# An antibody against a DUF1858 domain, mutation by mutation

A lone tryptophan sits in a loop of the target, flanked by helices that carry acidic side chains. The target is a DUF1858 domain-containing protein from Bacteria candidate phyla, and the binder is an antibody Fv. Structures and outcomes are computed, so every statement about binding is a prediction, not a measurement.

Target: MNKKVTLDMEVEDLVREFPQLISYLMDRDIICIRCGAPVWGSLRELLESKGMENPEKFVEEMNQFLEKNS

Starting design: VH: EVQLVESGGDLVKPGGSLKLSCAASGFTFSSYPMSWVRQTPDKRLEWVATIRNKSGRTYYPDTVKGRFTISRDNAKNTLYLQMSSLKSEDTAMYYCTRFPGPRVYEGNAFAYWGQGTSVTVSS VL: NIMMTQSPSSLAVSAGEKVTMNCKSSQSAPPFYNGKIYLAWYQQKPGQSPKLLIYWVSKRYSGVPDRFTGSGSGTDFTLTISSVQTEDLAVYYCHQNDGTGLQTFGGGTKLEIK

Backbone model:
């Protein structure tokens, strides 16, 4: 059973469980790691700080990416 | 008006334990991360713990990690610091603090401080 | 861990004079969310709890007089008081959050008024 990314997930856990998402986010100008350590906060907070209009859709697309690249 | 009131400071011997409390009012406590910051007798400020409101994830510097536990009771609007294996260098005034906003990106600075509660660790 | 060094450790000036104090980090705090560097300054008057003056390097917190100015980048940060008042007698602390949840304070600068 595959885990999915959720908006309430801590970025620390996201990076640990789905390291392939580090580059996915970086390609979209979203930095989730600095100096080898994950940034503090939830994925929701990270996306909100970037002014994202539809974070729910963004996460849906992230999960689709994980499904294709598992 | 935001108010933070610390209590539970005492004189304890090295190796002892103590639990501090912080009563919060004037804001939605369950929406904010909360922190403890201490001030040693030489007037240095040291961060000692932070707890997230949603995930409950906790953060500590190496100096207290494994000896101190931050916790919260959102129903009672109360923050706690359980201290164990106390050392003389833990002697300080302990402050309860809050960030400017509920999101980690809204400032990440200690905007509100209580009056502090004094802890002395001495033989 | 990041070390924060403040200088000078103390100074004394006359009311009306300009004061500059420095805070140096042992390594850069890269911008976190929305391009902000999480560097703050606090004032602690005798017998009181610390008060937030400046955050994000240069943004004054609510109610802080405009004589207090923060600046800097990289590892070097400055708090300036343009015309010191007698009520500014305090110890001033810098503080950095590295974006991963770690918090570090400088050792403080004590300001006295002659």
């Amino acid at each position: 059973m595959n885990k999915k990314v959720t908006l309430d997930m801590e970025v620390e856990d996201l990076v640990r469980e789905f390291p392939q998402l580090i580059s996915y986010l970086m390609d979209r100008d979203i930095i989730c790691i600095r100096c080898g350590a994950p940034v503090w906060g939830s994925l929701r907070e990270l996306l909100e700080s970037k002014g994202m209009e539809n974070p729910e859709k963004f996460v849906e697309e992230m999960n689709q990416f994980l499904e294709k690249n598992s | 008006e935001v108010q933070l009131v610390e209590s539970g400071g005492d004189l304890v011997k090295p190796g002892g334990s103590l639990k501090l409390s912080c009563a919060a009012s004037g804001f939605t406590f369950s929406s904010y991360p909360m922190s403890w910051v201490r001030q040693t007798p030489d007037k240095r400020l040291e961060w000692v713990a932070t707890i997230r409101n949603k995930s409950g994830r906790t953060y500590y510097p190496d100096t207290v990690k494994g000896r101190f536990t931050i916790s919260r009771d959102n129903a009672k609007n109360t923050l706690y610091l359980q201290m164990s294996s106390l050392k003389s260098e833990d002697t300080a005034m302990y402050y309860c603090t809050r960030f400017p906003g509920p999101r980690v990106y809204e400032g990440n600075a200690f905007a509100y401080w209580g009056q502090g509660t004094s802890v002395t660790v001495s033989s | 861990n990041i070390m924060m060094t403040q200088s000078p450790s103390s100074l004394a000036v006359s009311a009306g004079e300009k004061v500059t104090m420095n805070c140096k980090s042992s390594q850069s705090a890269p911008p976190f969310y929305n391009g902000k560097i999480y560097l703050a300054w606090y004032q602690q008057k005798p017998g009181q709890s610390p008060k937030l003056l400046i955050y994000w390097v240069s943004k004054r917190y609510s109610g802080v007089p405009d004589r207090f100015t923060g600046s800097g980048s990289g590892t070097d940060f400055t708090l300036t008081i343009s015309s010191v008042q007698t009520e500014d007698l305090a110890v001033y602390y810098c503080h950095q959050n590295d974006g991963t949840g770690l918090q570090t304070f400088g050792g403080g600068t004590k300001l006295e008024i002659k």

Numbering runs sequentially along each chain, not by an antibody scheme. Each mutant is compared with the parent, the best design so far, and its mutations are dropped unless it becomes the new parent.

## 1. Heavy-chain 33 and 50, light-chain 99

What happens with asparagine in place of heavy-chain Pro33, leucine in place of heavy-chain Thr50 and tyrosine in place of light-chain Gly99? The proline makes no lasting contact, the threonine rests against target Trp40, and the glycine's backbone hydrogen-bonds to that tryptophan's backbone.

Predicted binding is stronger, and this mutant becomes the parent. Asn33 stays clear of the target, while Leu50 meets Trp40. Tyr99 keeps the backbone bond, lies against target Arg34 and Val39, and hydrogen-bonds to Arg34's backbone. That added reach may explain the gain, though no mutation is isolated.

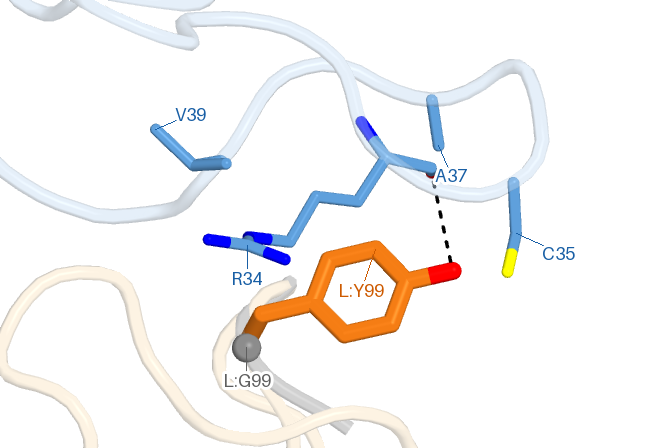
Tyrosine in place of light-chain Gly99 near target Arg34 and Val39, with the old residue gray, the new orange and the target's blue. Each close-up shows one of several predicted models, with close polar atoms joined by dashes; the text counts only contacts that most of the models share.

## 2. Heavy-chain 105, light-chain 33

Heavy-chain Tyr105 lies along target Glu45, Glu48 and Ser49, hydrogen-bonding to Glu48. Light-chain Tyr33 touches target Leu46 and Ser49 and bonds to Trp40's backbone. How does phenylalanine in place of Tyr105 fare alongside isoleucine in place of Tyr33?

The predicted loss is large. Phe105 keeps its neighbours, Ile33 meets target Val39, Glu45 and Leu46, and neither retains the hydrogen bond. Light-chain Tyr99 also loses packing, so the cost may be shared.

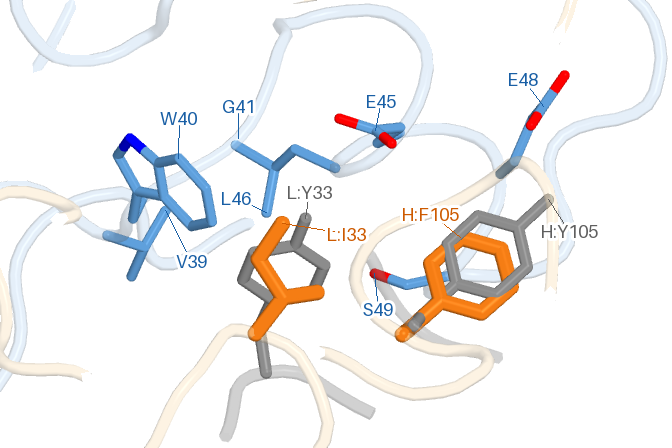
Light-chain Ile33 and heavy-chain Phe105 with target Trp40, Leu46 and Glu48.

## 3. Heavy-chain 99, light-chain 33

What about isoleucine in place of heavy-chain Phe99, which touches target Trp40, and aspartate in place of light-chain Tyr33, beside target Leu46?

Predicted binding is far weaker, with no reliable placement of the antibody. Removing an aromatic partner from Trp40 and putting charge beside a leucine are both plausible causes.

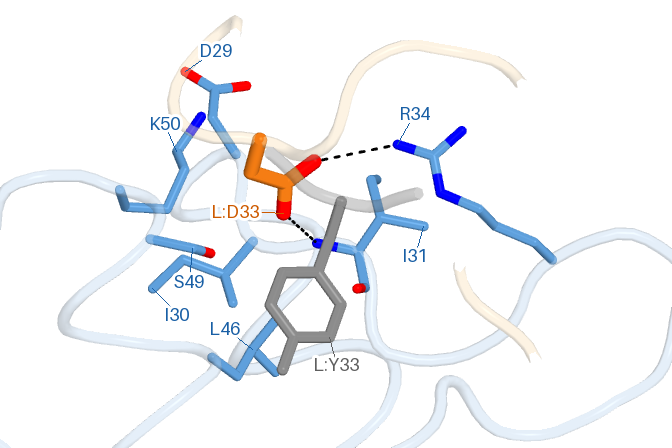
Aspartate in place of light-chain Tyr33 near target Leu46 and Ser49.

## 4. Heavy-chain 52 and 108

Heavy-chain Arg52 forms salt bridges with target Glu10 and Glu45 and, like heavy-chain Asn108, touches Trp40. What follows from phenylalanine in place of Arg52 and aspartate in place of Asn108?

The pair is expected to hurt greatly, and the binding geometry becomes uncertain. Trading a positive charge for a negative one probably suits this acidic surface poorly.

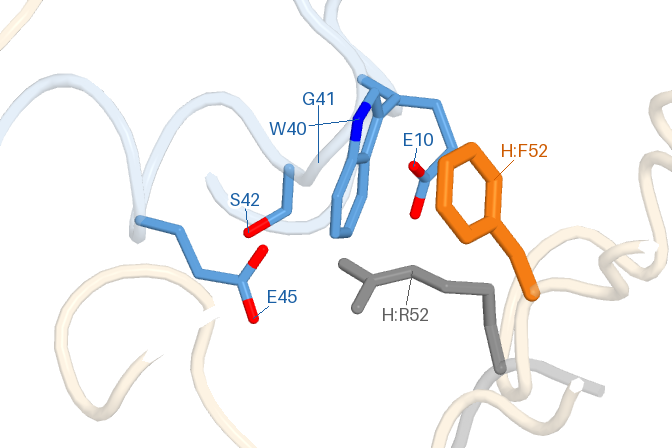
Phenylalanine in place of heavy-chain Arg52 near target Glu10, Trp40 and Glu45.

## 5. Heavy-chain 50 and 105

Heavy-chain Leu50 touches target Trp40, and heavy-chain Tyr105 bonds to target Glu48. How do isoleucine in place of Leu50 and tryptophan in place of Tyr105 compare?

They bring a large predicted loss. Both keep their packing partners, but the Glu48 hydrogen bond disappears, as with phenylalanine. The tyrosine's hydroxyl may matter, although Ile50 could contribute.

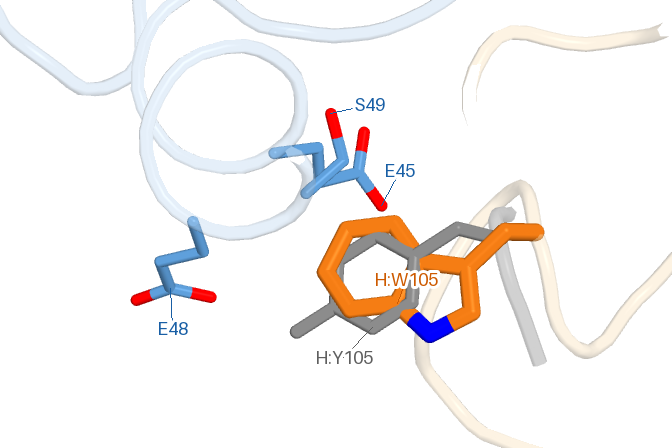
Tryptophan in place of heavy-chain Tyr105 beside target Glu45, Glu48 and Ser49.

## 6. Heavy-chain 55, 102 and 103

In the heavy chain, Ser55 hydrogen-bonds to target Glu10, Pro102 grazes target Glu45, and Arg103 touches Glu45 and pairs with Glu48. What of tyrosine in place of Ser55, arginine in place of Pro102 and glutamine in place of Arg103?

Predicted binding falls steeply, leaving no trustworthy complex. Crowding at Glu10, a looser loop or the forfeited salt bridge could each be responsible.

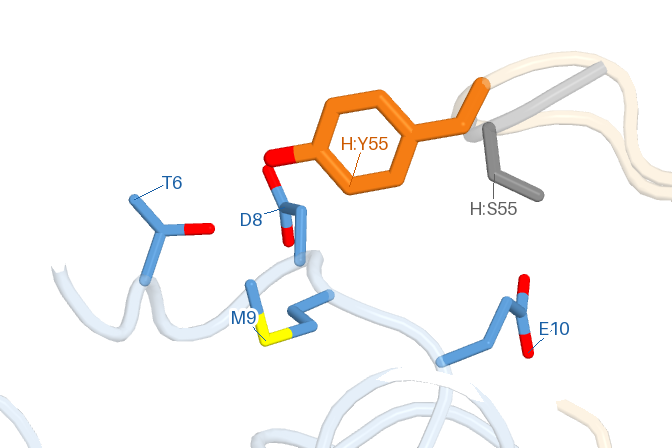
Tyrosine in place of heavy-chain Ser55, overlaid on the parent's pose near target Asp8 and Glu10.

## 7. Heavy-chain 103, light-chain 33

Heavy-chain Arg103 pairs with target Glu48 but lies near the positive target Arg44, while light-chain Tyr33 bonds to target Trp40's backbone. What does lysine in place of Arg103 do together with isoleucine in place of Tyr33?

Predicted binding is weaker. Lys103 keeps the salt bridge and avoids Arg44. Ile33 touches target Val39, Leu46 and Ser49 without the hydrogen bond, and may fill the space less well than a ring. Mutant 2 shares Ile33 and fares worse, hinting that its Phe105 is costly.

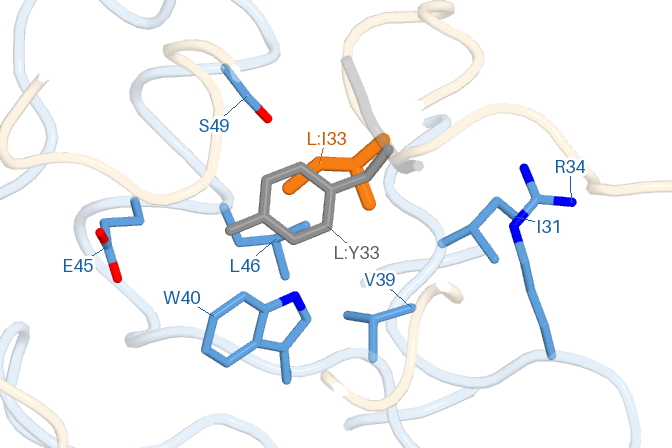
Isoleucine in place of light-chain Tyr33 near target Val39, Leu46 and Ser49.

## 8. Heavy-chain 103, light-chain 30

What comes of histidine in place of heavy-chain Arg103, the partner of target Glu48, and aspartate in place of light-chain Pro30, which brushes target Arg34?

This combination is expected to hurt. His103 touches target Glu45 but makes no salt bridge, probably because histidine is shorter and mostly neutral. Asp30 only skims Arg34, and light-chain Tyr99 loses contact with target Val39.

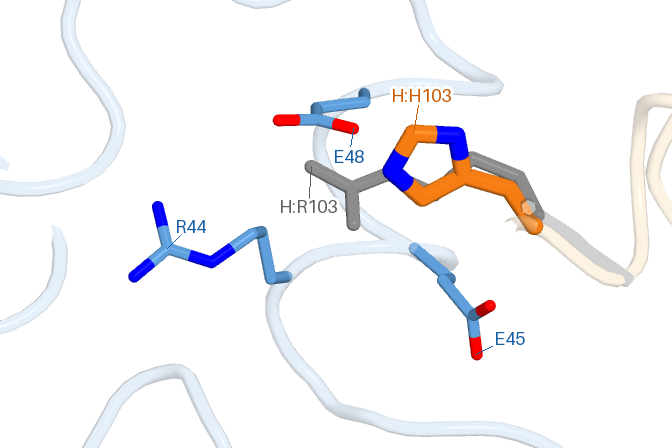
Histidine in place of heavy-chain Arg103 near target Arg44, Glu45 and Glu48.

## 9. Heavy-chain 59, light-chain 103

Heavy-chain Tyr59 hydrogen-bonds to target Glu12 and Trp40 and leans on the latter, whereas light-chain Gln103 has no regular contact. How do tryptophan in place of Tyr59 and leucine in place of Gln103 fare?

The result is a large predicted loss. Leu103 stays off the target, and Trp59 touches target Glu10 and Trp40 without those bonds. Heavy-chain Arg52 leaves Trp40 and heavy-chain Ser55 leaves Glu10, suggesting that the larger ring disturbs its neighbours.

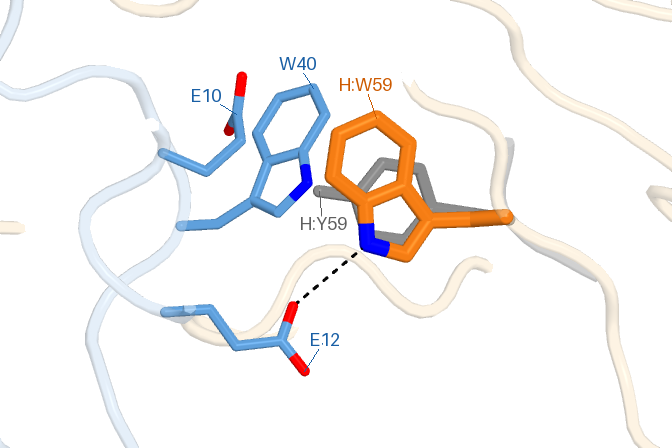
Tryptophan in place of heavy-chain Tyr59 near target Glu10, Glu12 and Trp40.

## 10. Heavy-chain 59 and 105

Heavy-chain Tyr59 and Tyr105 bond to target Glu12 and Glu48, respectively. What happens with alanine in place of Tyr59 and aspartate in place of Tyr105?

Predicted binding is much weaker, and no dependable arrangement emerges. Alanine cannot supply the ring or hydroxyl, and aspartate would likely repel the nearby glutamates.

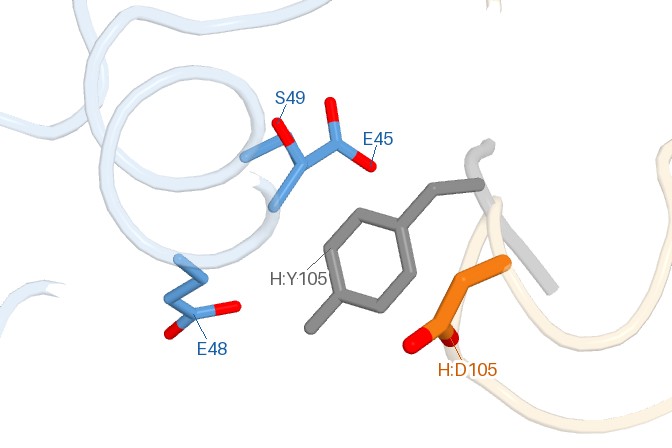
Aspartate in place of heavy-chain Tyr105, overlaid on the parent's pose near target Glu45 and Glu48.

## 11. Heavy-chain 50 and 99, light-chain 33

Heavy-chain Leu50 and Phe99 touch target Trp40, and light-chain Tyr33 bonds to its backbone. What of isoleucine in place of Leu50, leucine in place of Phe99 and lysine in place of Tyr33?

A steep predicted loss follows, with the antibody's position unresolved. As in mutant 3, stripping aromatic rings from around Trp40 may be the cause.

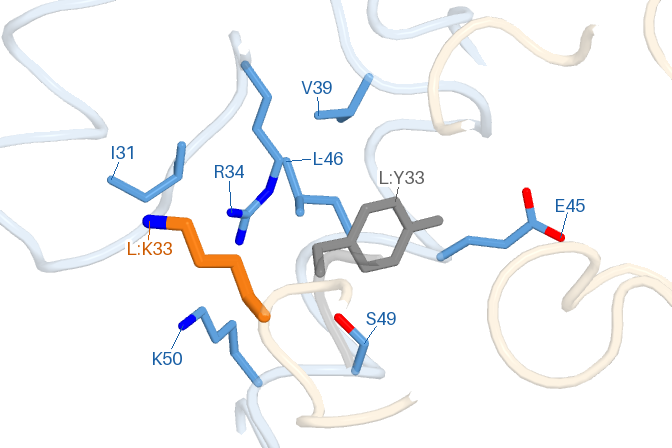
Lysine in place of light-chain Tyr33, overlaid on the parent's pose near target Leu46, Ser49 and Lys50.

## 12. Heavy-chain 50 and 100

What results from threonine in place of heavy-chain Leu50, which touches target Trp40, and tyrosine in place of heavy-chain Pro100, which has no sustained contact?

The pair is expected to help, and both mutations enter the parent. The restored Thr50 just grazes Trp40, and Tyr100 stays off the target. Heavy-chain Lys54 gains a salt bridge to target Asp8, but the mutated residues' own contacts do not explain the gain.

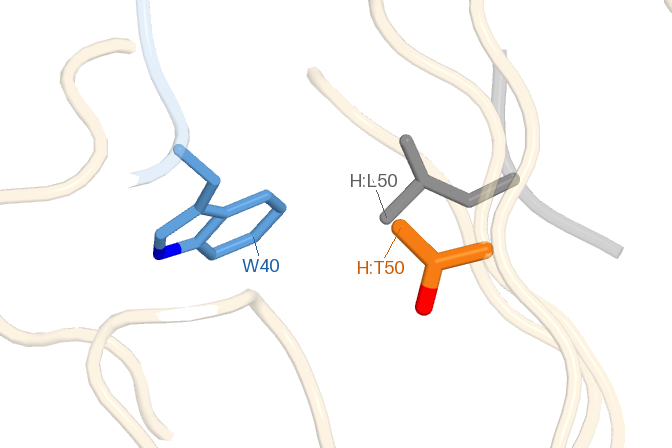
Threonine in place of heavy-chain Leu50 beside target Trp40.

## 13. Light-chain 33 and 99

In this parent, light-chain Tyr33 rests on target Leu46 and Ser49 without its earlier hydrogen bond, and light-chain Tyr99 bonds to target Arg34's backbone. How do arginine in place of Tyr33 and phenylalanine in place of Tyr99 compare?

Predicted binding weakens. Packing partners stay the same, but Phe99 cannot make the Arg34 bond. That absence, or the new charge beside Leu46, may account for it.

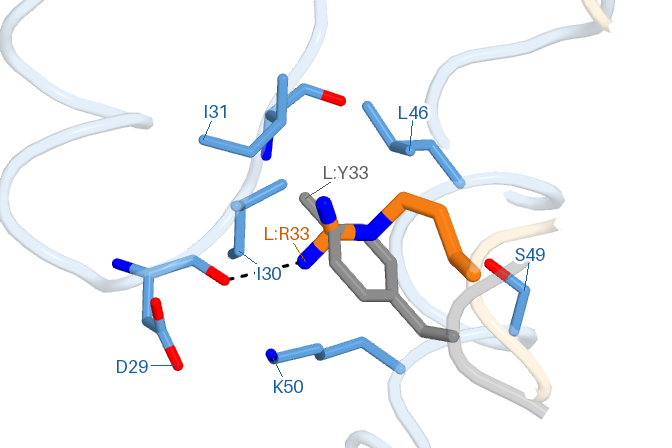
Arginine in place of light-chain Tyr33 near target Leu46, Ser49 and Lys50.

## 14. Light-chain 33 and 35

What about phenylalanine in place of light-chain Tyr33, against target Leu46 and Ser49, and aspartate in place of light-chain Gly35, which makes no lasting contact?

There is a predicted gain, and this mutant becomes the parent. Phe33 keeps those neighbours and adds target Trp40, while Asp35 stays clear and the heavy-chain Lys54 salt bridge disappears. A ring without a hydroxyl seems sufficient here, though Asp35 may help indirectly.

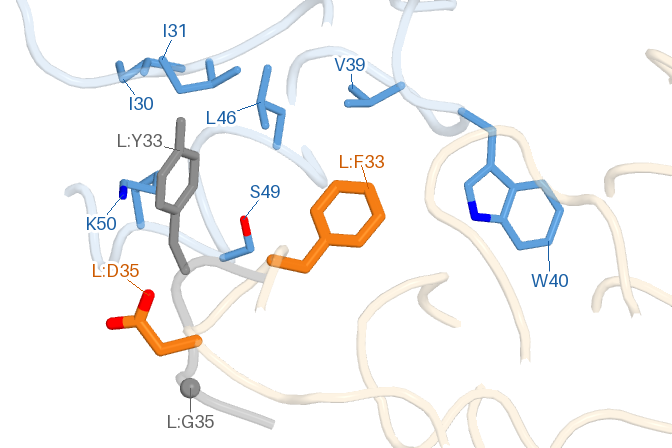
Light-chain Phe33 and Asp35 with target Trp40, Leu46 and Ser49.

## 15. Heavy-chain 103, light-chain 98 and 101

Heavy-chain Arg103 pairs with target Glu48, while light-chain Asp98 and Gly101 skim target Trp40. What follows from serine in place of Arg103, glutamate in place of Asp98 and alanine in place of Gly101?

These mutations are expected to hurt. Ala101 settles against Trp40 and Glu98 still skims it, but Ser103 only brushes target Glu45. Both the salt bridge and heavy-chain Tyr105's bond to Glu48 vanish, which probably outweighs the added packing.

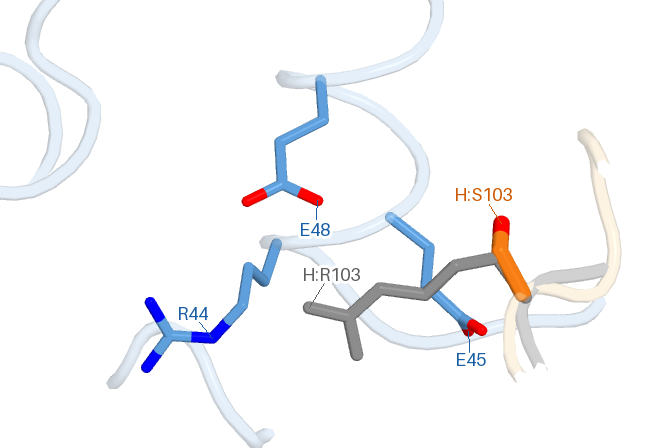
Serine in place of heavy-chain Arg103 near target Glu45 and Glu48.

## 16. Heavy-chain 104, light-chain 101

Heavy-chain Val104 nestles against target Trp40, Gly41 and Glu45, with a backbone hydrogen bond to Glu45, and light-chain Gly101 grazes Trp40. How do histidine in place of Val104 and methionine in place of Gly101 fare?

Predicted binding is far weaker. His104 keeps the bond but leaves Gly41, as does heavy-chain Arg52. Met101 and several other binder residues gain contact with Trp40, while heavy-chain Thr50 loses it. Extra bulk may distort a close fit.

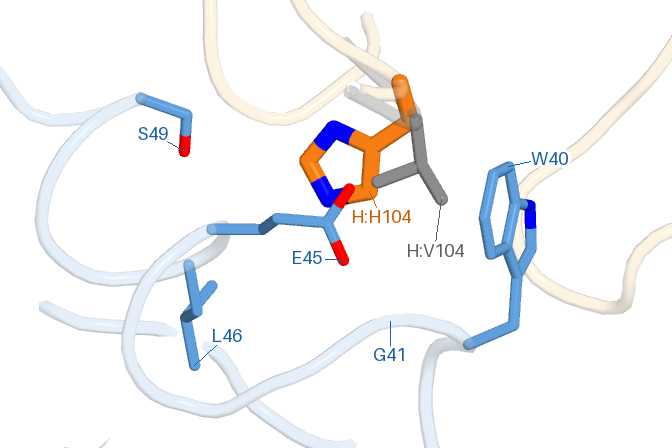
Histidine in place of heavy-chain Val104 near target Trp40, Gly41 and Glu45.

## What the target wants

Mutant 14 is the best design, with a confidently modelled interface and predicted binding far stronger than the start's. It carries heavy-chain Asn33 and Tyr100 and light-chain Phe33, Asp35 and Tyr99.

Final design: VH: EVQLVESGGDLVKPGGSLKLSCAASGFTFSSYNMSWVRQTPDKRLEWVATIRNKSGRTYYPDTVKGRFTISRDNAKNTLYLQMSSLKSEDTAMYYCTRFYGPRVYEGNAFAYWGQGTSVTVSS VL: NIMMTQSPSSLAVSAGEKVTMNCKSSQSAPPFFNDKIYLAWYQQKPGQSPKLLIYWVSKRYSGVPDRFTGSGSGTDFTLTISSVQTEDLAVYYCHQNDYTGLQTFGGGTKLEIK

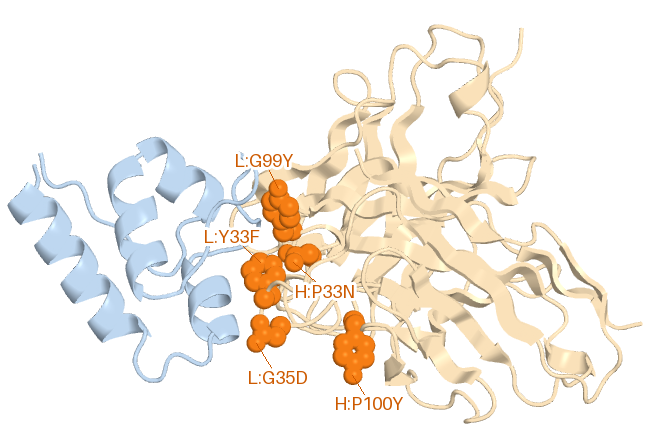
The final complex, with the target pale blue, the binder pale orange and side chains that differ from the start as orange spheres.

Because every mutant combines mutations, preferences at single positions are inferences. The predictions favor enclosing target Trp40 with heavy-chain Thr50, Arg52, Tyr59 and a compact Val104. From the light chain, they favor a nonpolar ring at 33 against Trp40 and Leu46, and a tyrosine at 99 that reaches Arg34's backbone.

The target's acidic residues call for positive charges and hydroxyls on the heavy chain. Arg52 serves Glu10 and Glu45, Ser55 serves Glu10, Arg57 serves Glu12 and Asp13, Tyr59 serves Glu12, and Arg103 and Tyr105 serve Glu48.

The predictions disfavor removing those partners, adding negative charge near the glutamates, putting charged or aliphatic side chains at light-chain 33, replacing the ring of heavy-chain Phe99, and enlarging heavy-chain 59 or 104.